Designing a minibinder for bacterial initiation factor IF-3

A lysine on a surface loop of bacterial translation initiation factor IF-3 marks this binding site, where it meets two helices of a 90-residue starting minibinder. Nearby, the target offers nonpolar and aromatic side chains mixed with arginines.

Target sequence: MNKQERKPIGIRRSSPSTKNDETTRINDQIRVSEVRVIDGEGEQIGIIATDVALEMAKSSNLDLVEVSPKAKPPVCRLMDYGKFKYQQSKRSHVAKQNQKVVHLKEVKMKPKIEEHDFQFKLRNALRFLEDGDKVKVGVRFLGRQIAHKDLGVDLLEKFQEQIGEDGCIEQPICSEGRSMHMIIAPPKKKK

Starting binder: SSYDLEALEEVLQAIIDIIFKGMREGPELEEVAEELKEIVRKYLSPEVAEEVLEIIEDALDEEDDYDGFAFMTLKELNELIDEYEEEAEQ

Predicted starting complex, target first:
């Protein structure tokens, strides 16, 4: 979409600063007039004026934390945010994982896919794996095609066999309603 | 699309209700996560559902209490909705 080339995609990227990169609003940073408040035990207090919610937080020695700004009205929770952030930082789990985003690509087939289309889908899957992405390979059954579940298994096994060492099965073939799939990850290392 | 955005916003409400009801009532996080996944699969397109399911799975894998699970799930979901809002502008 050409229209969005000037959009602030770069502005959404945070700088290396850890505390200033936090987008969660607490206390006086919450500027909306009304919020839905949830207490520390998960009890919904209801939709109330933000200044009333702030007074509740102060009288309880807690913070008002905006946990869902996209809800209507925004949802806030009463909690000790400093303690929560301290406990989170001890685990150091979120920041380290953001640098390892692996996309999940999908390749979908019909039970009676012809060989040329099969090879096209296989070639795409191999390209995704080469790029470091995982591939969800699925077979979709429409209407009365459910009698062809054995064909779906055969198709996925053929796909797996032809992927060979170029991929690693992360999730084996599973059936879910009128579809089945498996997930293939990039190979870890050739032996 | 604007249809996917509207569906995400509706599912957000259900996710909030389920998580904080679970916090109050005390089922295991895995049970809450399964309930969330059912709603996500039922009401979202497969492509959008896959993204939300990954958010739920990552949160379940990394967090062992309701506060951490809720915070991570909702924060990641908020970022996802931001992306769909930007796409829906044109």
């Amino acid at each position: 979409m050409n229209k969005q080339e000037r959009k602030p995609i770069g502005i959404r990227r945070s700088s290396p600063s850890t505390k200033n990169d936090e987008t969660t609003r607490i206390n006086d940073q919450i500027r909306v007039s009304e919020v839905r408040v949830i207490d520390g035990e998960g009890e919904q207090i209801g939709i109330i004026a933000t200044d009333v919610a702030l007074e509740m937080a102060k009288s309880s020695n807690l913070d008002l934390v905006e946990v869902s700004p996209k809800a209507k009205p925004p949802v806030c929770r009463l909690m000790d945010y400093g303690k929560f952030k301290y406990q989170q930082s001890k685990r150091s789990h979120v920041a380290k994982q953001n640098q390892k985003v692996v996309h999940l690509k999908e390749v979908k087939m019909k039970p009676k896919i012809e060989e040329h289309d099969f090879q096209f889908k296989l070639r795409n899957a191999l390209r995704f794996l080469e790029d470091g992405d995982k591939v969800k390979v699925g077979v979709r059954f429409l209407g009365r095609q459910i009698a062809h579940k054995d064909l779906g298994v055969d198709l996925l096994e053929k796909f797996q066999e032809q992927i060979g060492e170029d991929g690693c099965i992360e999730q084996p073939i599973c059936s879910e309603g009128r579809s089945m799939h498996m997930i293939i990850a990039p190979p870890k290392k050739k032996k | 699309s604007s249809y996917d955005l509207e569906a995400l916003e509706e599912v957000l409400q259900a996710i909030i209700d389920i998580i904080f009801k679970g916090m109050r009532e005390g089922p295991e996080l895995e049970e809450v996560a399964e309930e969330l996944k059912e709603i996500v699969r039922k009401y979202l397109s497969p492509e959008v559902a896959e993204e939300v399911l990954e958010i739920i799975e990552d949160a379940l894998d990394e967090e062992d209490d309701y506060d951490g699970f809720a915070f991570m799930t909702l924060k990641e979901l908020n970022e996802l909705i931001d992306e769909y809002e930007e796409e829906a502008e044109q």

All structures and effects here are computed, not measured, with each effect drawn from a comparison of predicted interfaces. Each candidate makes edits to the parent, the best binder so far, and those edits are dropped unless it becomes the new parent.

1. What do L12Y in helix 1 and L74Y in helix 4 do? The candidate is predicted to bind much more weakly. In the parent, L12 rests against target K70 and A71, and L74 against target V67. Two bulky tyrosines may overfill these spaces, but the candidate cannot be placed reliably, so its contacts are unknown.

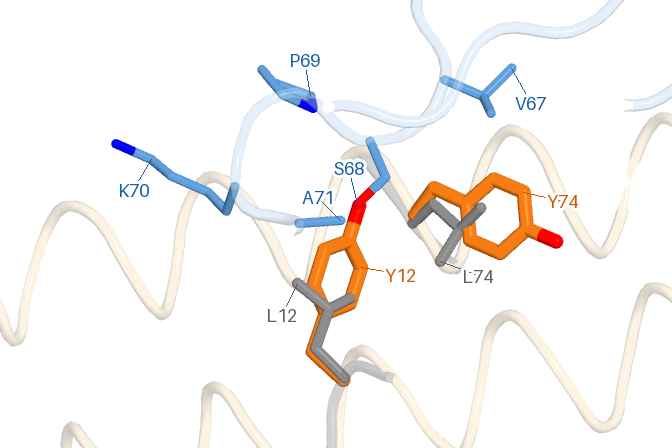
L12Y and L74Y are overlaid on the parent's pose near target V67, K70 and A71, with old side chains gray, new ones orange and target residues blue. Only one of the repeated predictions is pictured each time, with dashes for its possible hydrogen bonds; the text follows the consensus of the predictions, so the two can differ.

2. How do N78P and E86F, both in helix 4, fare? They are predicted to diminish binding greatly, and no dependable pose emerges. The parent's N78 lies against target P69 and K70, while its E86 has no lasting partner. Proline lacks the backbone hydrogen that a helix needs, which makes it the likelier cause.

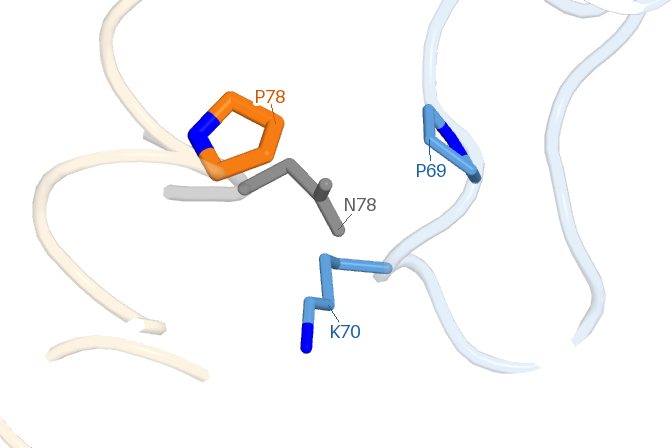
N78P is shown with target P69 and K70.

3. What follows from E62D in helix 3, E63R in the next loop and E85D in helix 4? Predicted binding is about the same. As the pose shifts, position 63 keeps a hydrogen bond to target Q88 but loses its salt bridge to target R91, which position 62 also stops grazing. Binder D85 still pairs with target K70, so a shorter acid seems adequate there.

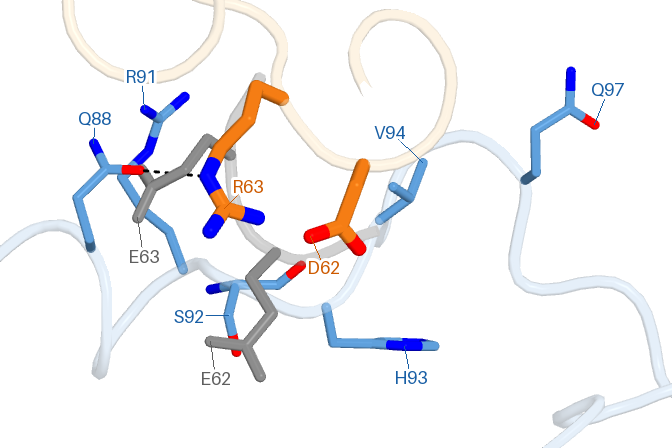
E63R and E62D appear near target Q88 and R91.

4. What about K75L and N78S in helix 4? This candidate is predicted to bind more tightly and becomes the parent. Binder K75 had no regular contact, whereas L75 meets target N20 in an adjusted pose. Binder S78 stays on target P69 but leaves K70. Removing a positive charge near a basic target may help, as may a smaller residue beside its loop; the two cannot be separated.

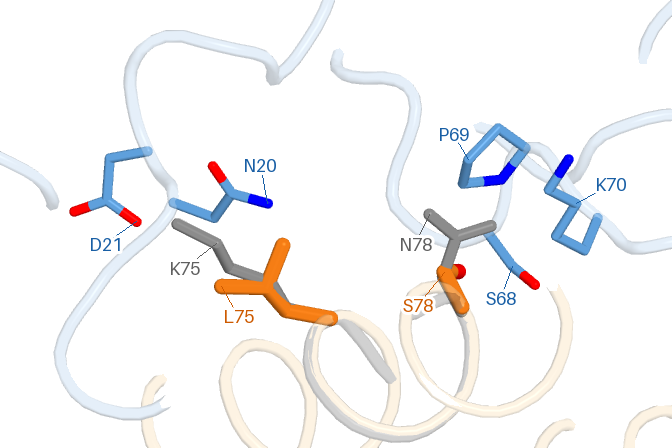
N78S and K75L are shown near target N20, P69 and K70, with the old binder overlaid on the new pose.

5. How does the binder respond to D17Q in helix 1 and I81Q in helix 4? It is predicted to bind far more weakly, with no trustworthy placement. The parent's D17 forms a salt bridge with target R36 and a hydrogen bond with target Q44, and its I81 leans on target K70. Glutamine offers neither aspartate's charge nor isoleucine's nonpolar surface, and either loss could matter.

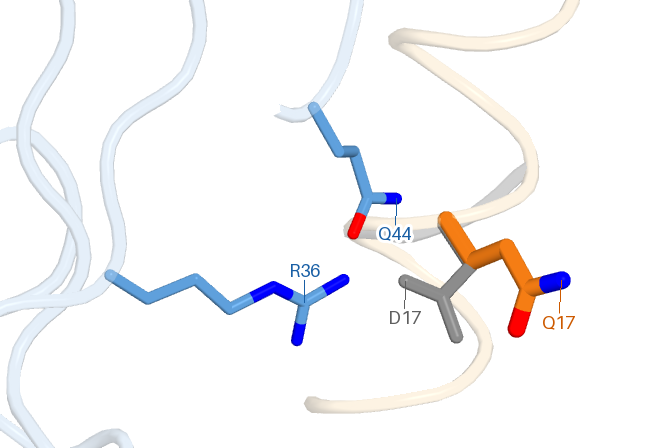
D17Q is overlaid on the parent's pose beside target R36 and Q44.

6. What happens with F20T in helix 1 and D82P in helix 4? Predicted binding falls steeply. The parent's F20 covers target I38, G42 and R77, and its D82 pairs with target K70. No reliable complex is available to inspect, but threonine is probably too small to replace the ring, and proline may distort the helix.

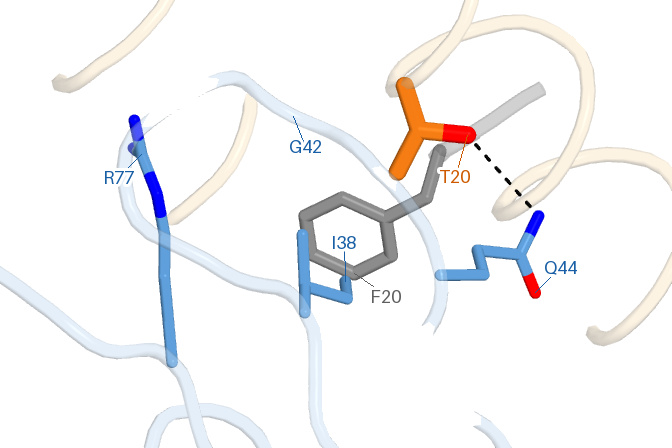
F20T appears among target I38, G42, Q44 and R77.

7. What do D61Y in helix 3 and F71M and L75Q in helix 4 bring? They leave predicted binding essentially level. The binder repositions, and M71 keeps target F84 while exchanging T24 and Y81 for V67. Binder Q75 still touches target N20 and adds hydrogen bonds to it and T24, perhaps offsetting the lost ring. Position 61 has no steady partner either way.

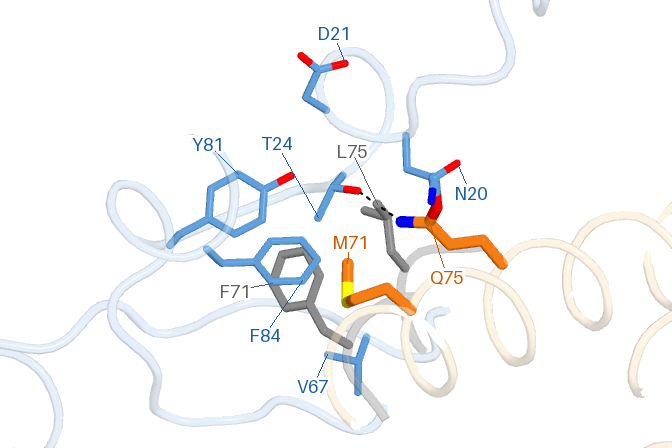
F71M and L75Q are shown with target N20, T24, V67, Y81 and F84.

8. How does the combination of E63Q and S78K compare? It is predicted to diminish binding sharply. Binder Q63 keeps the hydrogen bond to target Q88 and replaces the salt bridge to R91 with another. Binder K78 reaches beyond target P69 to K70. Since candidate 3 tolerates losing that bridge, the likelier problem is a long, positive side chain beside the target's lysine.

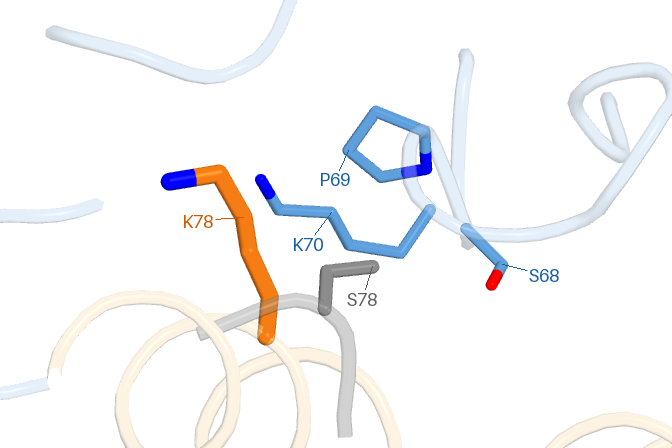
S78K appears beside target S68, P69 and K70.

9. What comes of E9M and Q13D in helix 1, with E47D in helix 3? They are predicted to boost binding, and all three pass into the new parent. The pose moves, and M9 lies against target K72 in place of a salt bridge. Position 13 loses its hydrogen bond to target R36 and only brushes A71, while position 47 stays unengaged. These contacts do not readily explain the gain.

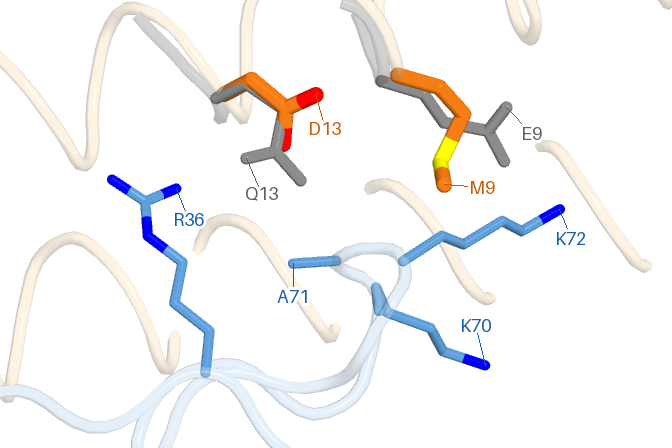
E9M and Q13D are shown with target R36, A71 and K72.

10. Where do M72L, L75V and S78D, all in helix 4, lead? The candidate is predicted to bind more weakly. Positions 72 and 75 have no consistent contact in this parent or the candidate. Binder D78 keeps target P69, touches K70 and gains hydrogen bonds to S68 and the K70 backbone. However, the binder shifts and its F71 loses target Y81, which may outweigh the new bonds.

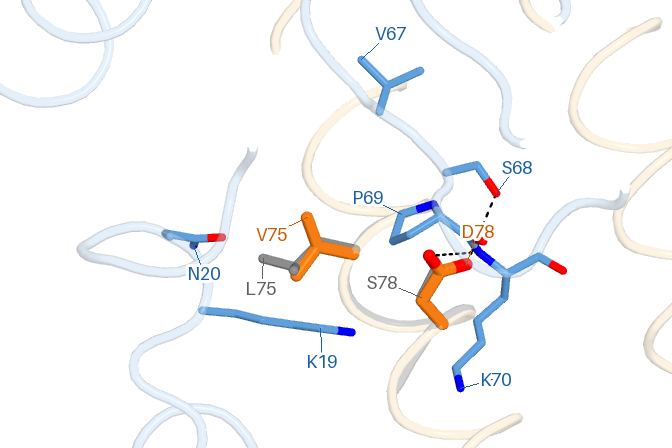
S78D and L75V are shown near target N20, S68, P69 and K70, with the old binder overlaid on the new pose.

11. What if S78D comes with R24Y in helix 1? Much weaker binding is predicted. The parent's R24 hydrogen-bonds to the backbone of target G42 and pairs with target E43. Tyrosine touches both but makes neither bond, while binder D78 again meets target P69 and K70. The altered pose adds contacts with target H103, F120, R140 and L142, yet separates binder M9 from target K72. The added contacts apparently cannot replace those lost.

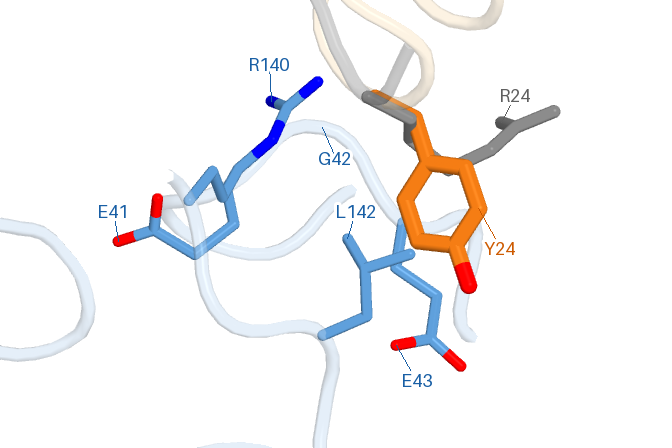
R24Y is shown near target G42, E43, R140 and L142, with the old binder overlaid on the new pose.

12. How do R24E and D61N turn out? They are predicted to diminish binding greatly. Binder E24 puts a negative charge beside target E43, so a salt bridge probably becomes repulsion. As the pose changes, binder M23 loses target E41, although binder F71 gains target V67. Position 61 remains without a partner, which points toward the charge reversal.

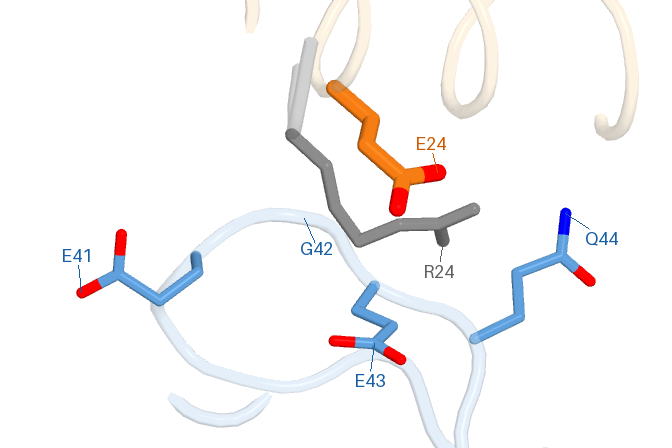
R24E appears beside target E41, G42, E43 and Q44.

13. What is the effect of E63N with D82Q? The candidate is predicted to bind more tightly and takes over as parent. By now binder E63 only skims target Q88 and R91, and N63 skims Q88 alone. In the shifted pose, binder Q82 stays against target K70, with a hydrogen bond replacing the salt bridge. A neutral polar partner seems sufficient here, though neither edit can take sole credit.

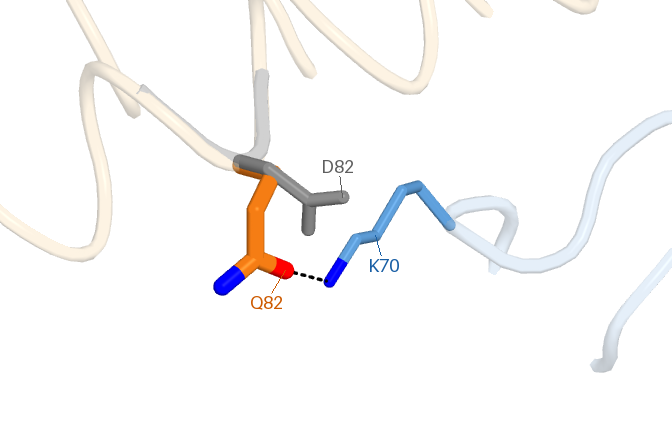
D82Q is shown with target K70, with the old binder overlaid on the new pose.

14. What about D65E in the loop, with G68H and E86D in helix 4? Together they are predicted to diminish binding. Binder E65 touches target R91 but loses the salt bridge, and position 86 remains unengaged. Binder H68 presses on target F84, Q87 and Q88, where glycine made scant contact. Its bulk may drive the accompanying shift, in which binder F20 loses target R77 and binder D67 loses target F84.

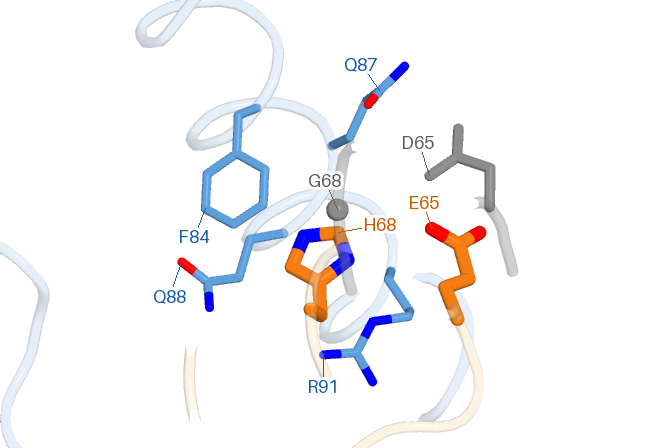
G68H and D65E appear with target F84, Q87, Q88 and R91.

15. How do L12I and M23R in helix 1 fare alongside D61N? The candidate is predicted to bind far more weakly, and its placement is uncertain. In the parent, L12 meets target K70 and A71, M23 meets target E41, G42 and R77, and D61 now touches target H103. The new arginine may repel target R77, or isoleucine's branching may fit poorly, but the cause is unresolved.

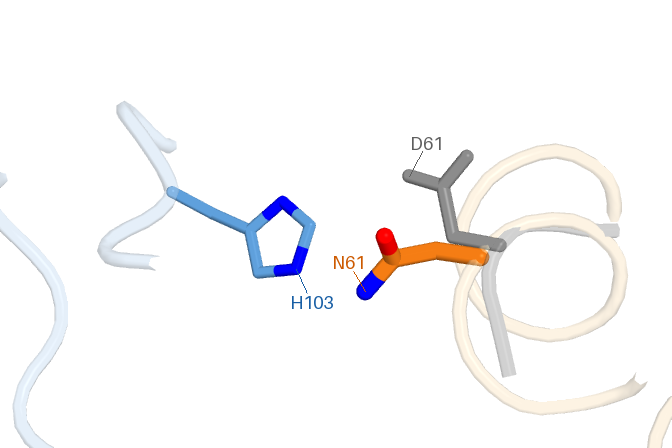
D61N is overlaid on the parent's pose beside target H103.

16. What results from L12E and F71I? A large drop in binding is predicted. Binder E12 gives up packing against target K70 and A71 for a hydrogen bond to S68. Binder I71 keeps target F84 but trades T24 and Y81 for V67 and M79. The rearranged binder gains contacts, including a salt bridge from its D13 to target R36, while its M23 leaves target E41 and G42. A charge in leucine's nonpolar seat is a plausible cost, and losing the ring may add to it.

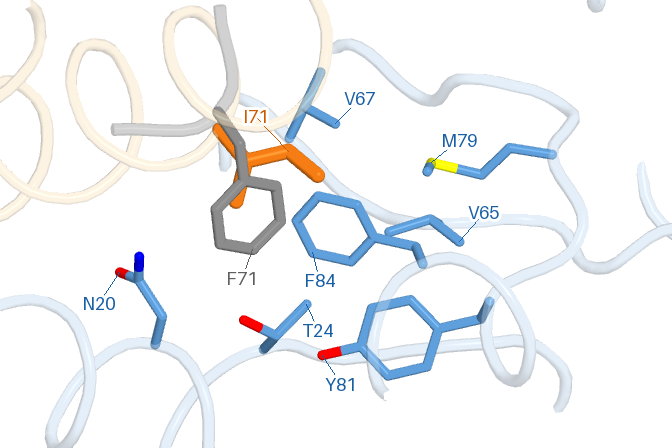
F71I is shown among target T24, V67, M79, Y81 and F84.

17. What does L12Y do when paired with Q90E at the binder's tip? The pair is predicted to diminish binding severely. Binder Y12 keeps target K70 and A71, adding S68 and a hydrogen bond to the K70 backbone. Yet the pose moves, and binder M9 and E85 lose their packing against target K72 and K70, respectively. Position 90 has no steady contact before or after, so tyrosine's size is the likely cause.

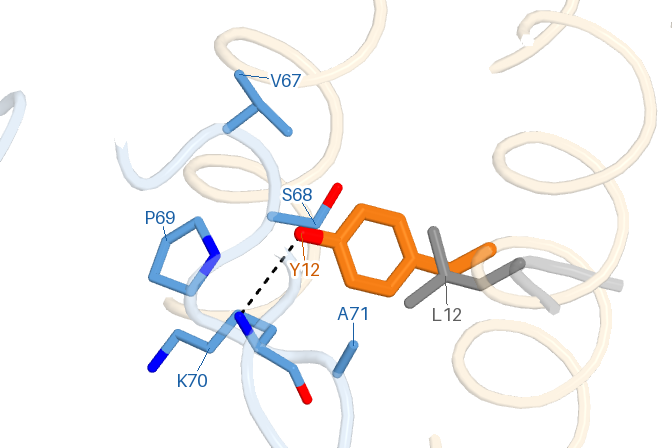
L12Y appears beside target S68, K70 and A71.

18. How do E85Y and E86G in helix 4 compare with the parent? The candidate is predicted to bind more weakly. Binder E85 lies along target K70 and forms a salt bridge with it, whereas Y85 finds no stable partner in the shifted pose. Position 86 has none in either design, though glycine could loosen the helix.

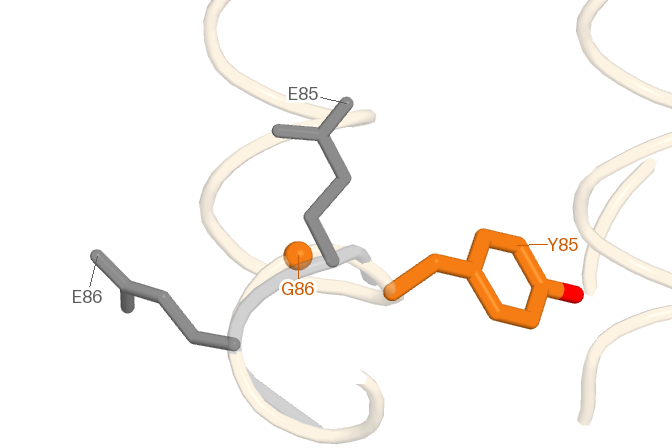
E85Y and E86G are shown with the old binder overlaid on the new pose and no target residue near enough to draw.

The best design is candidate 13, which carries E9M, Q13D, E47D, E63N, K75L, N78S and D82Q. It is predicted to bind much more tightly than the starting binder, and its interface is modelled with confidence.

Final binder: SSYDLEALMEVLDAIIDIIFKGMREGPELEEVAEELKEIVRKYLSPDVAEEVLEIIEDALDENDDYDGFAFMTLLELSELIQEYEEEAEQ

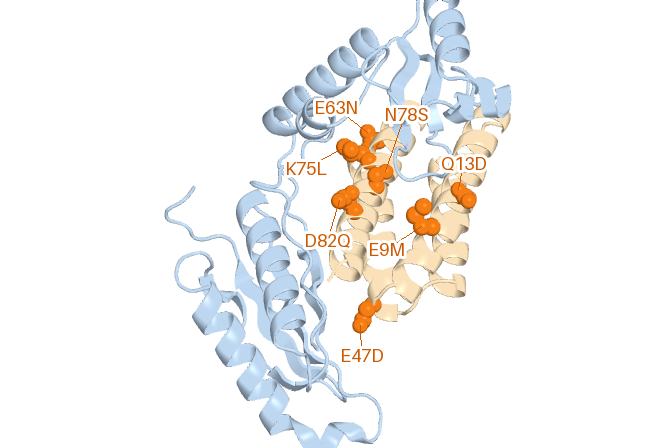
The final complex shows the target in pale blue and the binder in pale orange, with side chains that differ from the start as orange spheres.

What does this target want from a binder? Because every candidate combines edits, the preferences of single positions are inferences. Around the target's K70 loop, the predictions favor leucine at binder position 12, a small serine at 78, nonpolar isoleucine at 81, a hydrogen-bonding glutamine at 82 and an acid at 85. The neighboring target residues K72 and V67 take nonpolar partners, binder M9 and L74.

Along helix 1, the predictions favor an acid at 17 for target R36, phenylalanine at 20 and methionine at 23 against target G42 and R77, and arginine at 24 for target E43. Binder D64 and D65 pair with target R91, and binder D67 with target R77. Binder F71 covers target Y81 and F84, and binder L75 meets target K19 and N20, although methionine at 71 with glutamine at 75 appears tolerable.

The predictions disfavor proline in helix 4, bulky or charged replacements at 12, either charge at 78 and loss of the positive charge at 24. Extra hydrogen bonds or packing seem a poor trade when they draw the binder away from its established contacts.